# Editing a minibinder against TusD

The target was the sulfurtransferase complex subunit TusD from Thalassotalea: MKTIAVMITSSPLSNLTATSIALVEQLAARYDTEVIGVFFYQEGALNASASTAIPADEYQTIKQWQTLHQAHSIPLHLCITAAEKRGLSDDWQDSTNILPEFTVSGLGEFVSLYSAADQVIQL

The starting design was a 69-residue minibinder: SNDEVYPLGGTPVSQEDLEKLLFKFLEENGMTYGELAKLMDNPESMQEVMEQIKEFMKKEVAERRRRRQ

The two are predicted to dock like this:
């Protein structure tokens, strides 16, 4: 079993993100690989926003991440500093604008994920 | 969370223990936590340092296991 971590730096509106989702789905479906986590930082942090409204006739990036998490139990790690820089917070006026499938994570969790994986793929 | 366990080269290690190893690496290499955090903005530099950290952690875990036997 080969463990894989995936790093996402592209926004939910980028065609690259759709490609990244397809890759994660294919890796999770293989019997010889396990995706142990996906880490979102830089513009990738916007994938975790509860406020993003993608028109119904476009690729549903956010729903695809949610489906991957639910179907394969893949942890979705949201970089806390990238999130805060982009207006995303767990503690915004006693509420959150971060989707529940994402776990707010720091540098320590990033290092842990990177170090535990046999291979790291940055997209 | 600190309760998560990570398979570091086939050895289960807690998030807390991995963070302790990270700070040991930083201290031994004269690097601050803040300096490492800034590397996340530069993927090429980040990758090089992260591979060094990963190798350090694997060696430390393997050595600690041998000492406890």
């Amino acid at each position: 079993m080969k463990t894989i971590a995936v790093m996402i730096t592209s926004s939910p509106l980028s065609n690259l993100t759709a490609t990244s989702i397809a890759l994660v789905e294919q890796l999770a479906a293989r019997y010889d690989t396990e995706v142990i986590g996906v880490f979102f930082y830089q513009e990738g942090a916007l994938n975790a926003s509860a406020s993003t409204a993608i028109p119904a006739d476009e690729y549903q990036t956010i729903k695809q991440w949610q489906t991957l998490h639910q179907a394969h139990s893949i942890p979705l790690h949201l970089c806390i500093t990238a999130a805060e820089k982009r207006g995303l917070s767990d503690d915004w006026q006693d509420s959150t604008n971060i989707l529940p499938e994402f776990t707010v994570s720091g540098l320590g969790e990033f290092v842990s994920l990177y170090s535990a994986a046999d291979q790291v793929i940055q997209l | 969370s600190n309760d998560e366990v990570y398979p570091l080269g086939g050895t289960p290690v807690s998030q807390e223990d991995l963070e302790k190893l990270l700070f040991k690496f930083l201290e031994e290499n004269g690097m601050t936590y803040g300096e490492l955090a800034k590397l996340m903005d530069n993927p090429e530099s980040m990758q090089e340092v992260m591979e060094q950290i990963k190798e350090f952690m694997k060696k430390e875990v393997a050595e600690r296991r041998r000492r406890r036997q």

All structures and binding effects described here came from computed predictions, not from measurements.

1. Against the target, the Y6->G variant was predicted to perform worse than the template, meaning the best design so far. Y6, on the binder's strand, had rested against target S112 and A116. Glycine has no side chain to cover that surface, which may explain why the variant had no reliably modelled position on TusD.

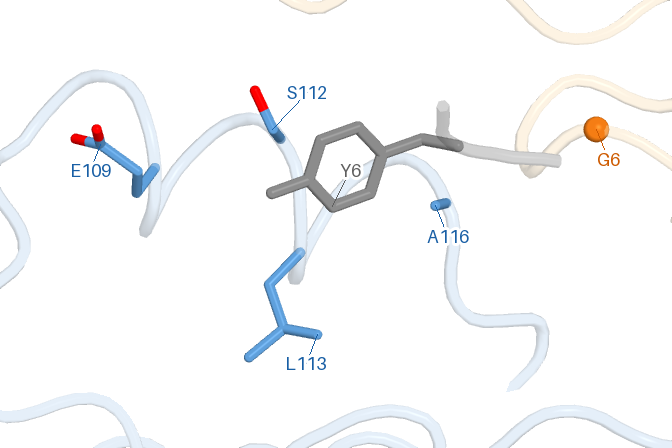
Y6->G laid onto the template's pose, with the old side chain gray, the new residue orange and target E109, S112, L113 and A116 blue. In every panel, a dashed line is a polar contact in that particular model; a bond that most other predictions lack is treated as absent in the text.

2. Taken alone, M46->R was expected to loosen binding. M46, in the binder's third helix, had nestled against target M7, Y41 and F110. The variant's placement was uncertain, but a charged side chain probably suited this largely hydrophobic patch poorly.

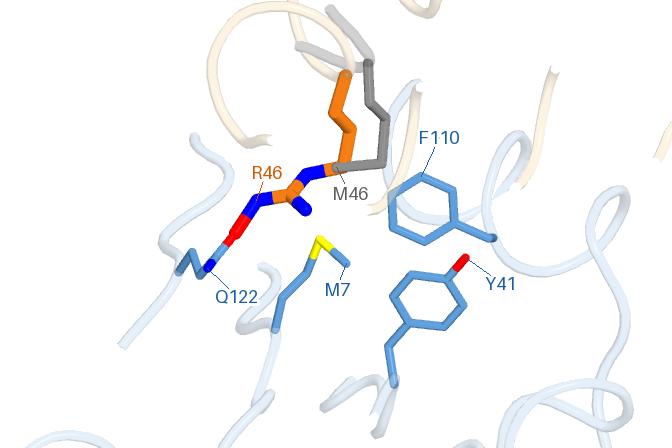
M46->R beside target M7, Y41, F110 and Q122.

3. Together, E19->Y, L22->M and E51->H destabilized the modelled complex. In the binder's first helix, E19 had sat near the like-charged target E109, and L22 against target V111. E51, in the third, had hydrogen-bonded to target Y114. No dependable structure emerged to show which edit did the harm.

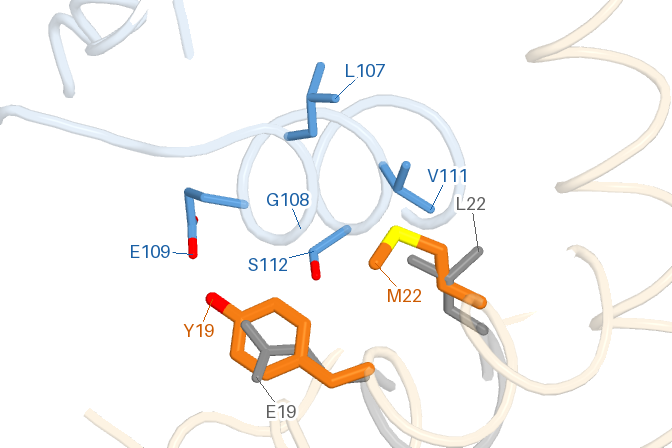
L22->M and E19->Y near target G108, E109 and V111.

4. The predicted effect of Q15->S, M40->S and K58->T on affinity was detrimental. Binder Q15 had hydrogen-bonded to target S112 and the G108 backbone, while K58 had no lasting contact. M40, in the binder's second helix, had lain against target F39, Y41, L107 and F110. Serine would fill little of that space, though the grouped edits and an unresolved pose left the cause open.

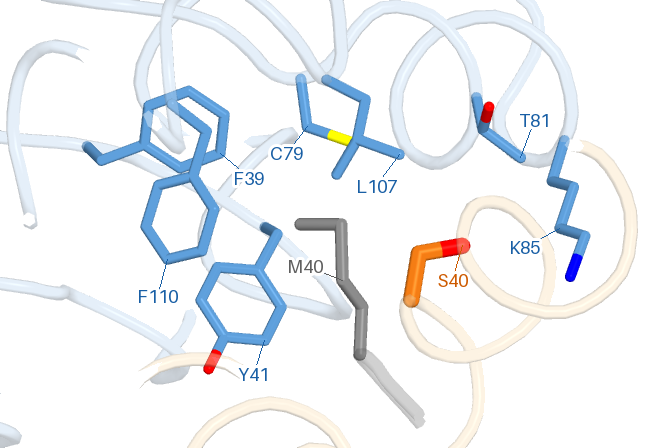
M40->S among target F39, Y41, L107 and F110.

5. With Y33->W, the binder was computed to hold the target more loosely. Y33, in the second helix, had leaned on target L107 and hydrogen-bonded to the backbone of target G108. The variant could not be placed with confidence, perhaps because the larger ring fitted badly.

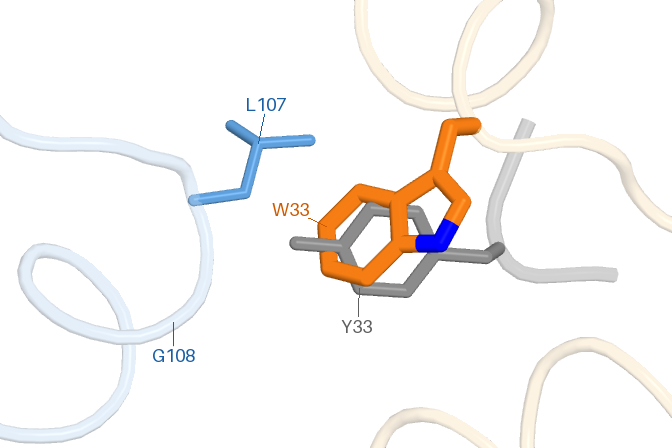
Y33->W beside target L107 and G108.

6. Relative to the template, E4->R with Y33->E was predicted to bind about the same, and the pair was not kept. R4, in a binder loop, grazed target I36, where E4 had made no steady contact. E33 only brushed target L107 and lacked the tyrosine's hydrogen bond, suggesting that this bond was dispensable.

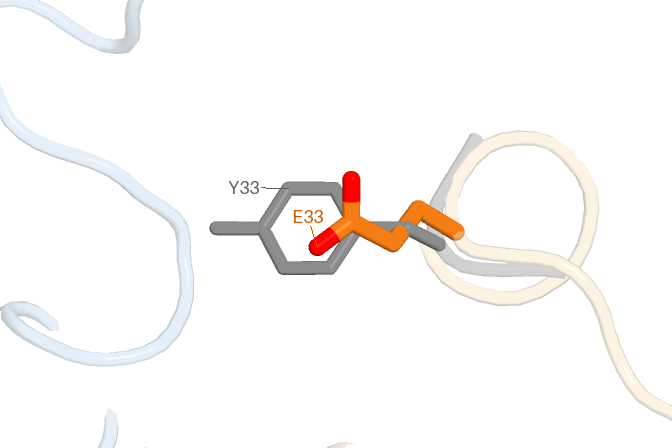
Y33->E, with the old binder laid onto the new pose and no target residue close enough to draw.

7. The variant with L18->M and Y33->E performed far better against the target in the predictions and became the template. In the first helix, M18 lay against target S112 as leucine had. E33 again only brushed target L107, and binder Y6 gained contact with target L113. Since Y33->E had brought no gain alongside E4->R, a better fit by the flexible methionine was plausible, but L18->M was not tested alone.

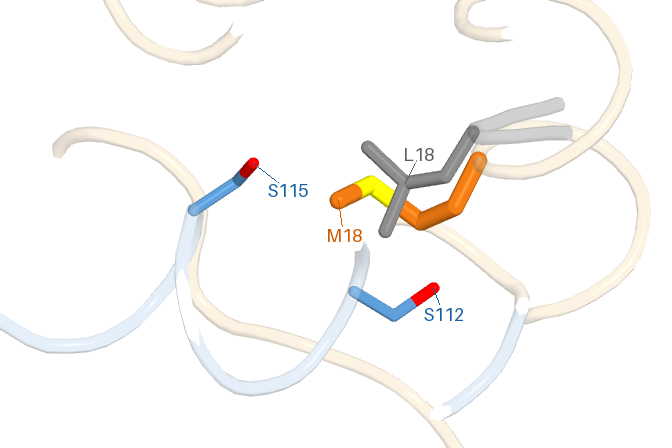
L18->M beside target S112 and S115.

8. On its own, L8->Q was expected to make binding far weaker. L8, on the binder's strand, had covered target S115, and the variant found no convincing pose. Although serine is polar, this spot seemed to favor leucine's nonpolar packing over an amide that is costly to remove from water.

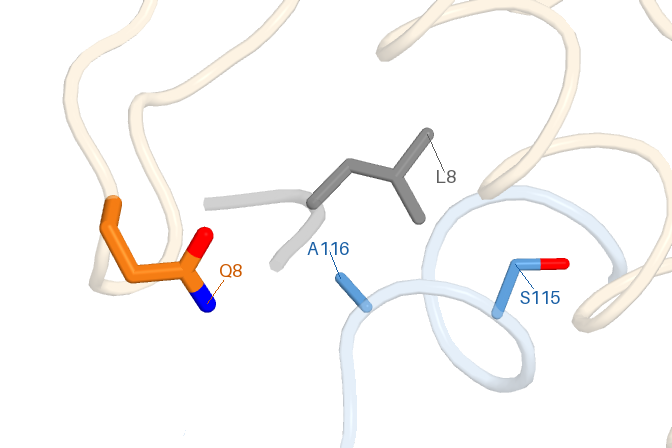
L8->Q laid onto the template's pose, near target S115 and A116.

9. Combining Y6->R, L22->F and M40->Q greatly destabilized the predicted complex. Binder Y6 had contacted target S112, L113 and A116, L22 had met target V111, and M40 had met the target's aromatic F39, Y41 and F110. Making two packing residues more polar was a plausible cause, but without a trustworthy structure no single edit could be blamed.

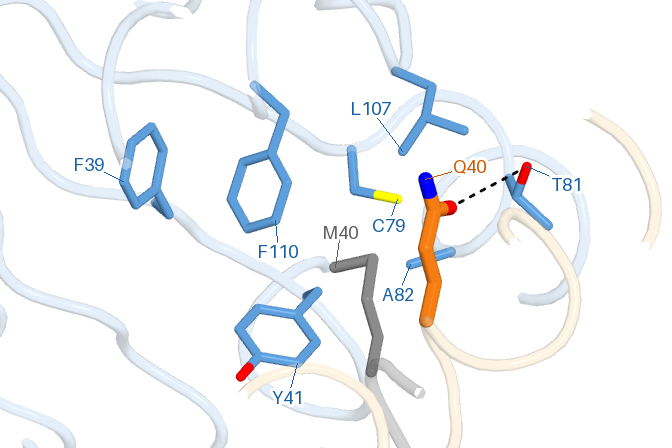
M40->Q among target F39, Y41, L107 and F110.

10. For computed affinity, Y6->D with A37->S was strongly detrimental. A37, in the binder's second helix, had only skimmed target L107, whereas Y6 had spread over target S112, L113 and A116. The pose was uncertain, but the result echoed Y6->G, consistent with a need for the ring's broad surface.

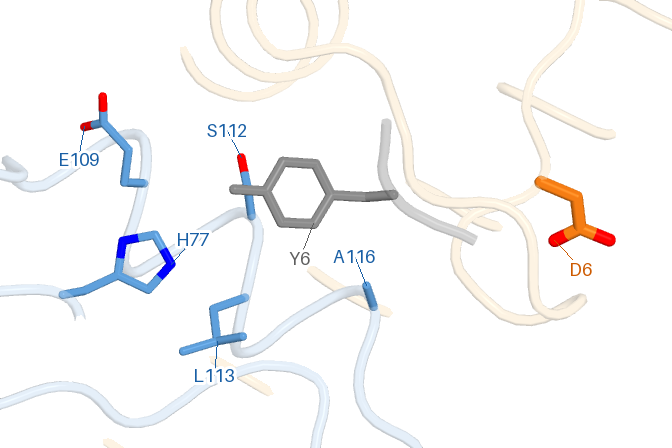
Y6->D laid onto the template's pose, near target E109, S112, L113 and A116.

11. Carrying D3->N, Q15->A and V61->A, the binder was predicted to bind far more loosely. Neither D3, in a loop, nor V61, in the third helix, had steadily touched the target. Alanine could not keep Q15's hydrogen bonds to target G108 and S112, but with no reliable pose, effects on the binder's own fold were also possible.

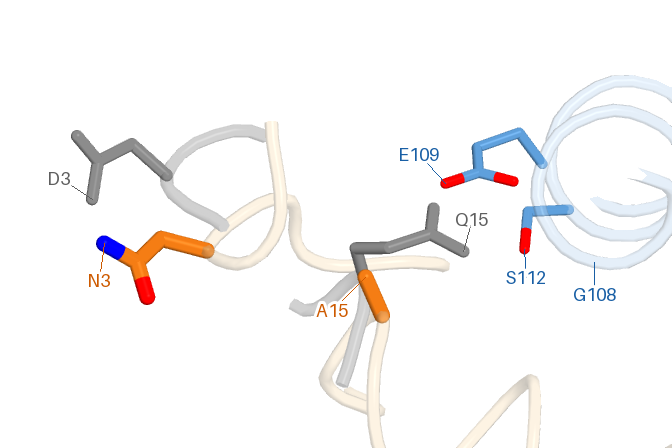
Q15->A and D3->N, with target G108, E109 and S112.

12. Compared with the template, E51->Q was expected to bind about equally well, and it was not adopted. In this template E51 only grazed target Y114, and glutamine made no persistent contact, so the charge seemed to matter little.

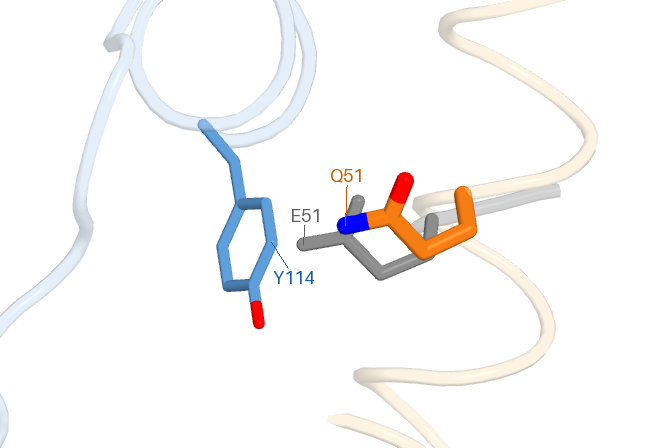
E51->Q beside target Y114.

13. Against the target, the variant with Q15->A and M50->L was modelled as performing worse than the template. A15 gave up the hydrogen bonds to target G108 and S112, while L50, in the third helix, kept methionine's contacts with target F110, V111 and Y114. Among other shifts, binder D41 gained a salt bridge to target K85, and binder M46 lost touch with target F110. Either edit could have been responsible.

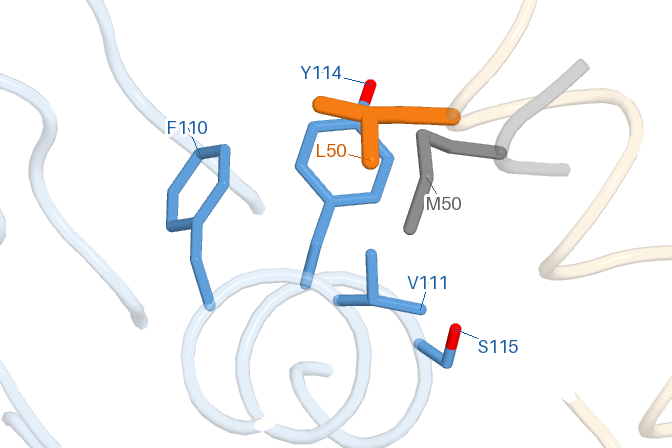
M50->L beside target F110, V111, Y114 and S115.

14. Taken together, P7->K, A37->E and E51->Q were predicted to tighten binding, and all three entered the template. E37 hydrogen-bonded to target T81, which alanine's side chain could not do, and binder E33 settled against target L107. K7, on the strand, brushed target A116 as proline had, while Q51 lost a faint contact with target Y114. The new hydrogen bond offered a likely explanation, though no variant isolated it.

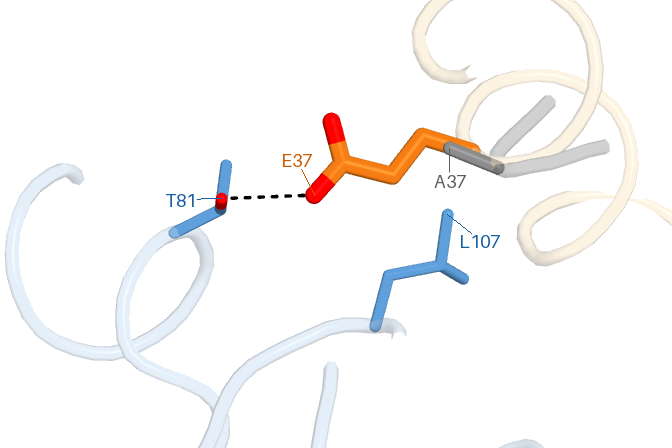
A37->E beside target T81 and L107.

15. L22->N left the computed complex far less stable. Asparagine still touched target V111, but a small polar amide was probably a poor partner for that hydrophobic side chain. Elsewhere, binder Q15 lost its bond to target G108 and binder E33 slipped off target L107. Gains such as binder M46 reaching target M7 did not compensate.

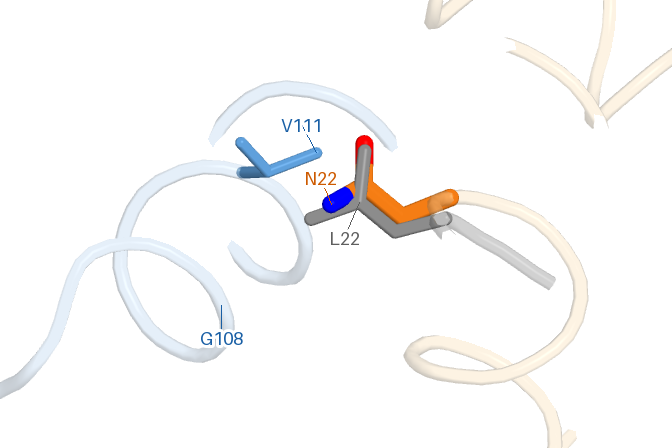
L22->N beside target G108 and V111.

16. The expected effect of M18->Q, E19->H and Q47->A on affinity was a large loss. Q18 traded packing against target S112 for a hydrogen bond to it, while binder Q15 lost its bonds to target S112 and G108. H19 removed the like-charge pairing with target E109 and met target G108, and A47 grazed target Y114 as glutamine had. Position 18 may have needed nonpolar packing more than a hydrogen bond.

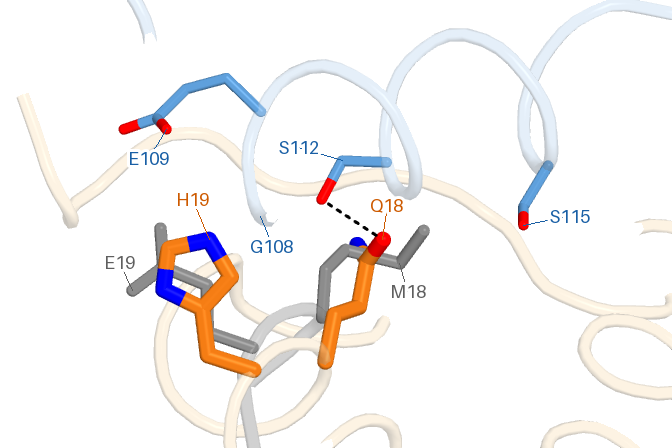
E19->H and M18->Q near target G108, E109, S112 and S115.

17. With M18->L, E19->R and M46->K, the binder held the target far more loosely in the predictions. R19 turned a like-charge pairing into a salt bridge with target E109, and L18 still met target S112. K46, however, exchanged packing against target Y41 and F110 for a hydrogen bond to target Q122. As with M46->R, charge there was a likely liability, although reverting position 18 may also have hurt.

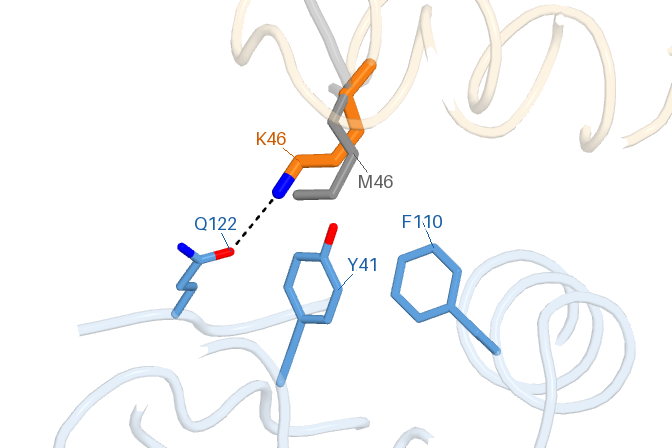
M46->K beside target Y41, F110 and Q122.

18. Relative to the template, L22->Y was predicted to bind better, and it was kept. Tyrosine retained the contact with target V111 and extended to target G108, where the lack of a side chain probably left room for a ring. Binder E37 gained a salt bridge to target K85, and binder M40 and M46 reached target L107 and M7, respectively. Binder E19 no longer sat close to target E109, and binder Q15 lost its hydrogen bonds, so those were apparently not essential.

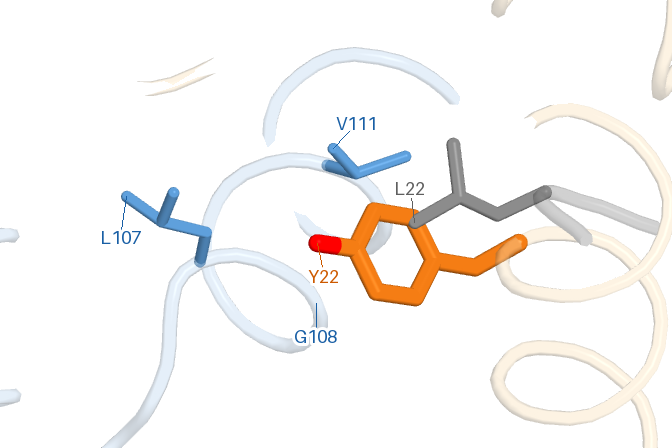
L22->Y beside target L107, G108 and V111.

The best design came from variant 18 and was predicted to bind far better than the start. It carried P7->K, L18->M, L22->Y, Y33->E, A37->E and E51->Q: SNDEVYKLGGTPVSQEDMEKLYFKFLEENGMTEGELEKLMDNPESMQEVMQQIKEFMKKEVAERRRRRQ

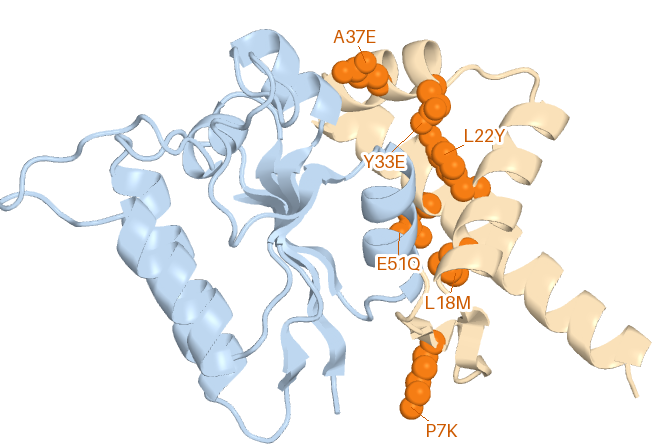
The final complex, with the target pale blue, the binder pale orange and side chains that differ from the start as orange spheres.

The predictions favored broad, mostly nonpolar coverage of the target helix from L107 to A116. Binder Y6, L8 and M18 covered target S112, S115 and A116, while binder Y22, M50, I53 and M57 gathered around target V111. Binder L36, M40 and M46 supplied hydrophobic side chains for target M7, Y41, L107 and F110. Polar links completed the interface: binder E37 to target T81 and K85, binder D41 to target Y41, binder Q51 to target Y114, and binder K54 to the backbone of target A117.

Single edits gave the clearest guidance, favoring a large side chain at binder position 6, leucine at 8, tyrosine at 22 and methionine at 46. Methionine at 18 and 40 and glutamate at 37 had support only from grouped edits. The changes to avoid were glycine at 6, polar amides at 8 or 22, tryptophan at 33 and positive charge at 46. Overall, the predictions favored new hydrogen bonds and salt bridges only when the hydrophobic packing was preserved.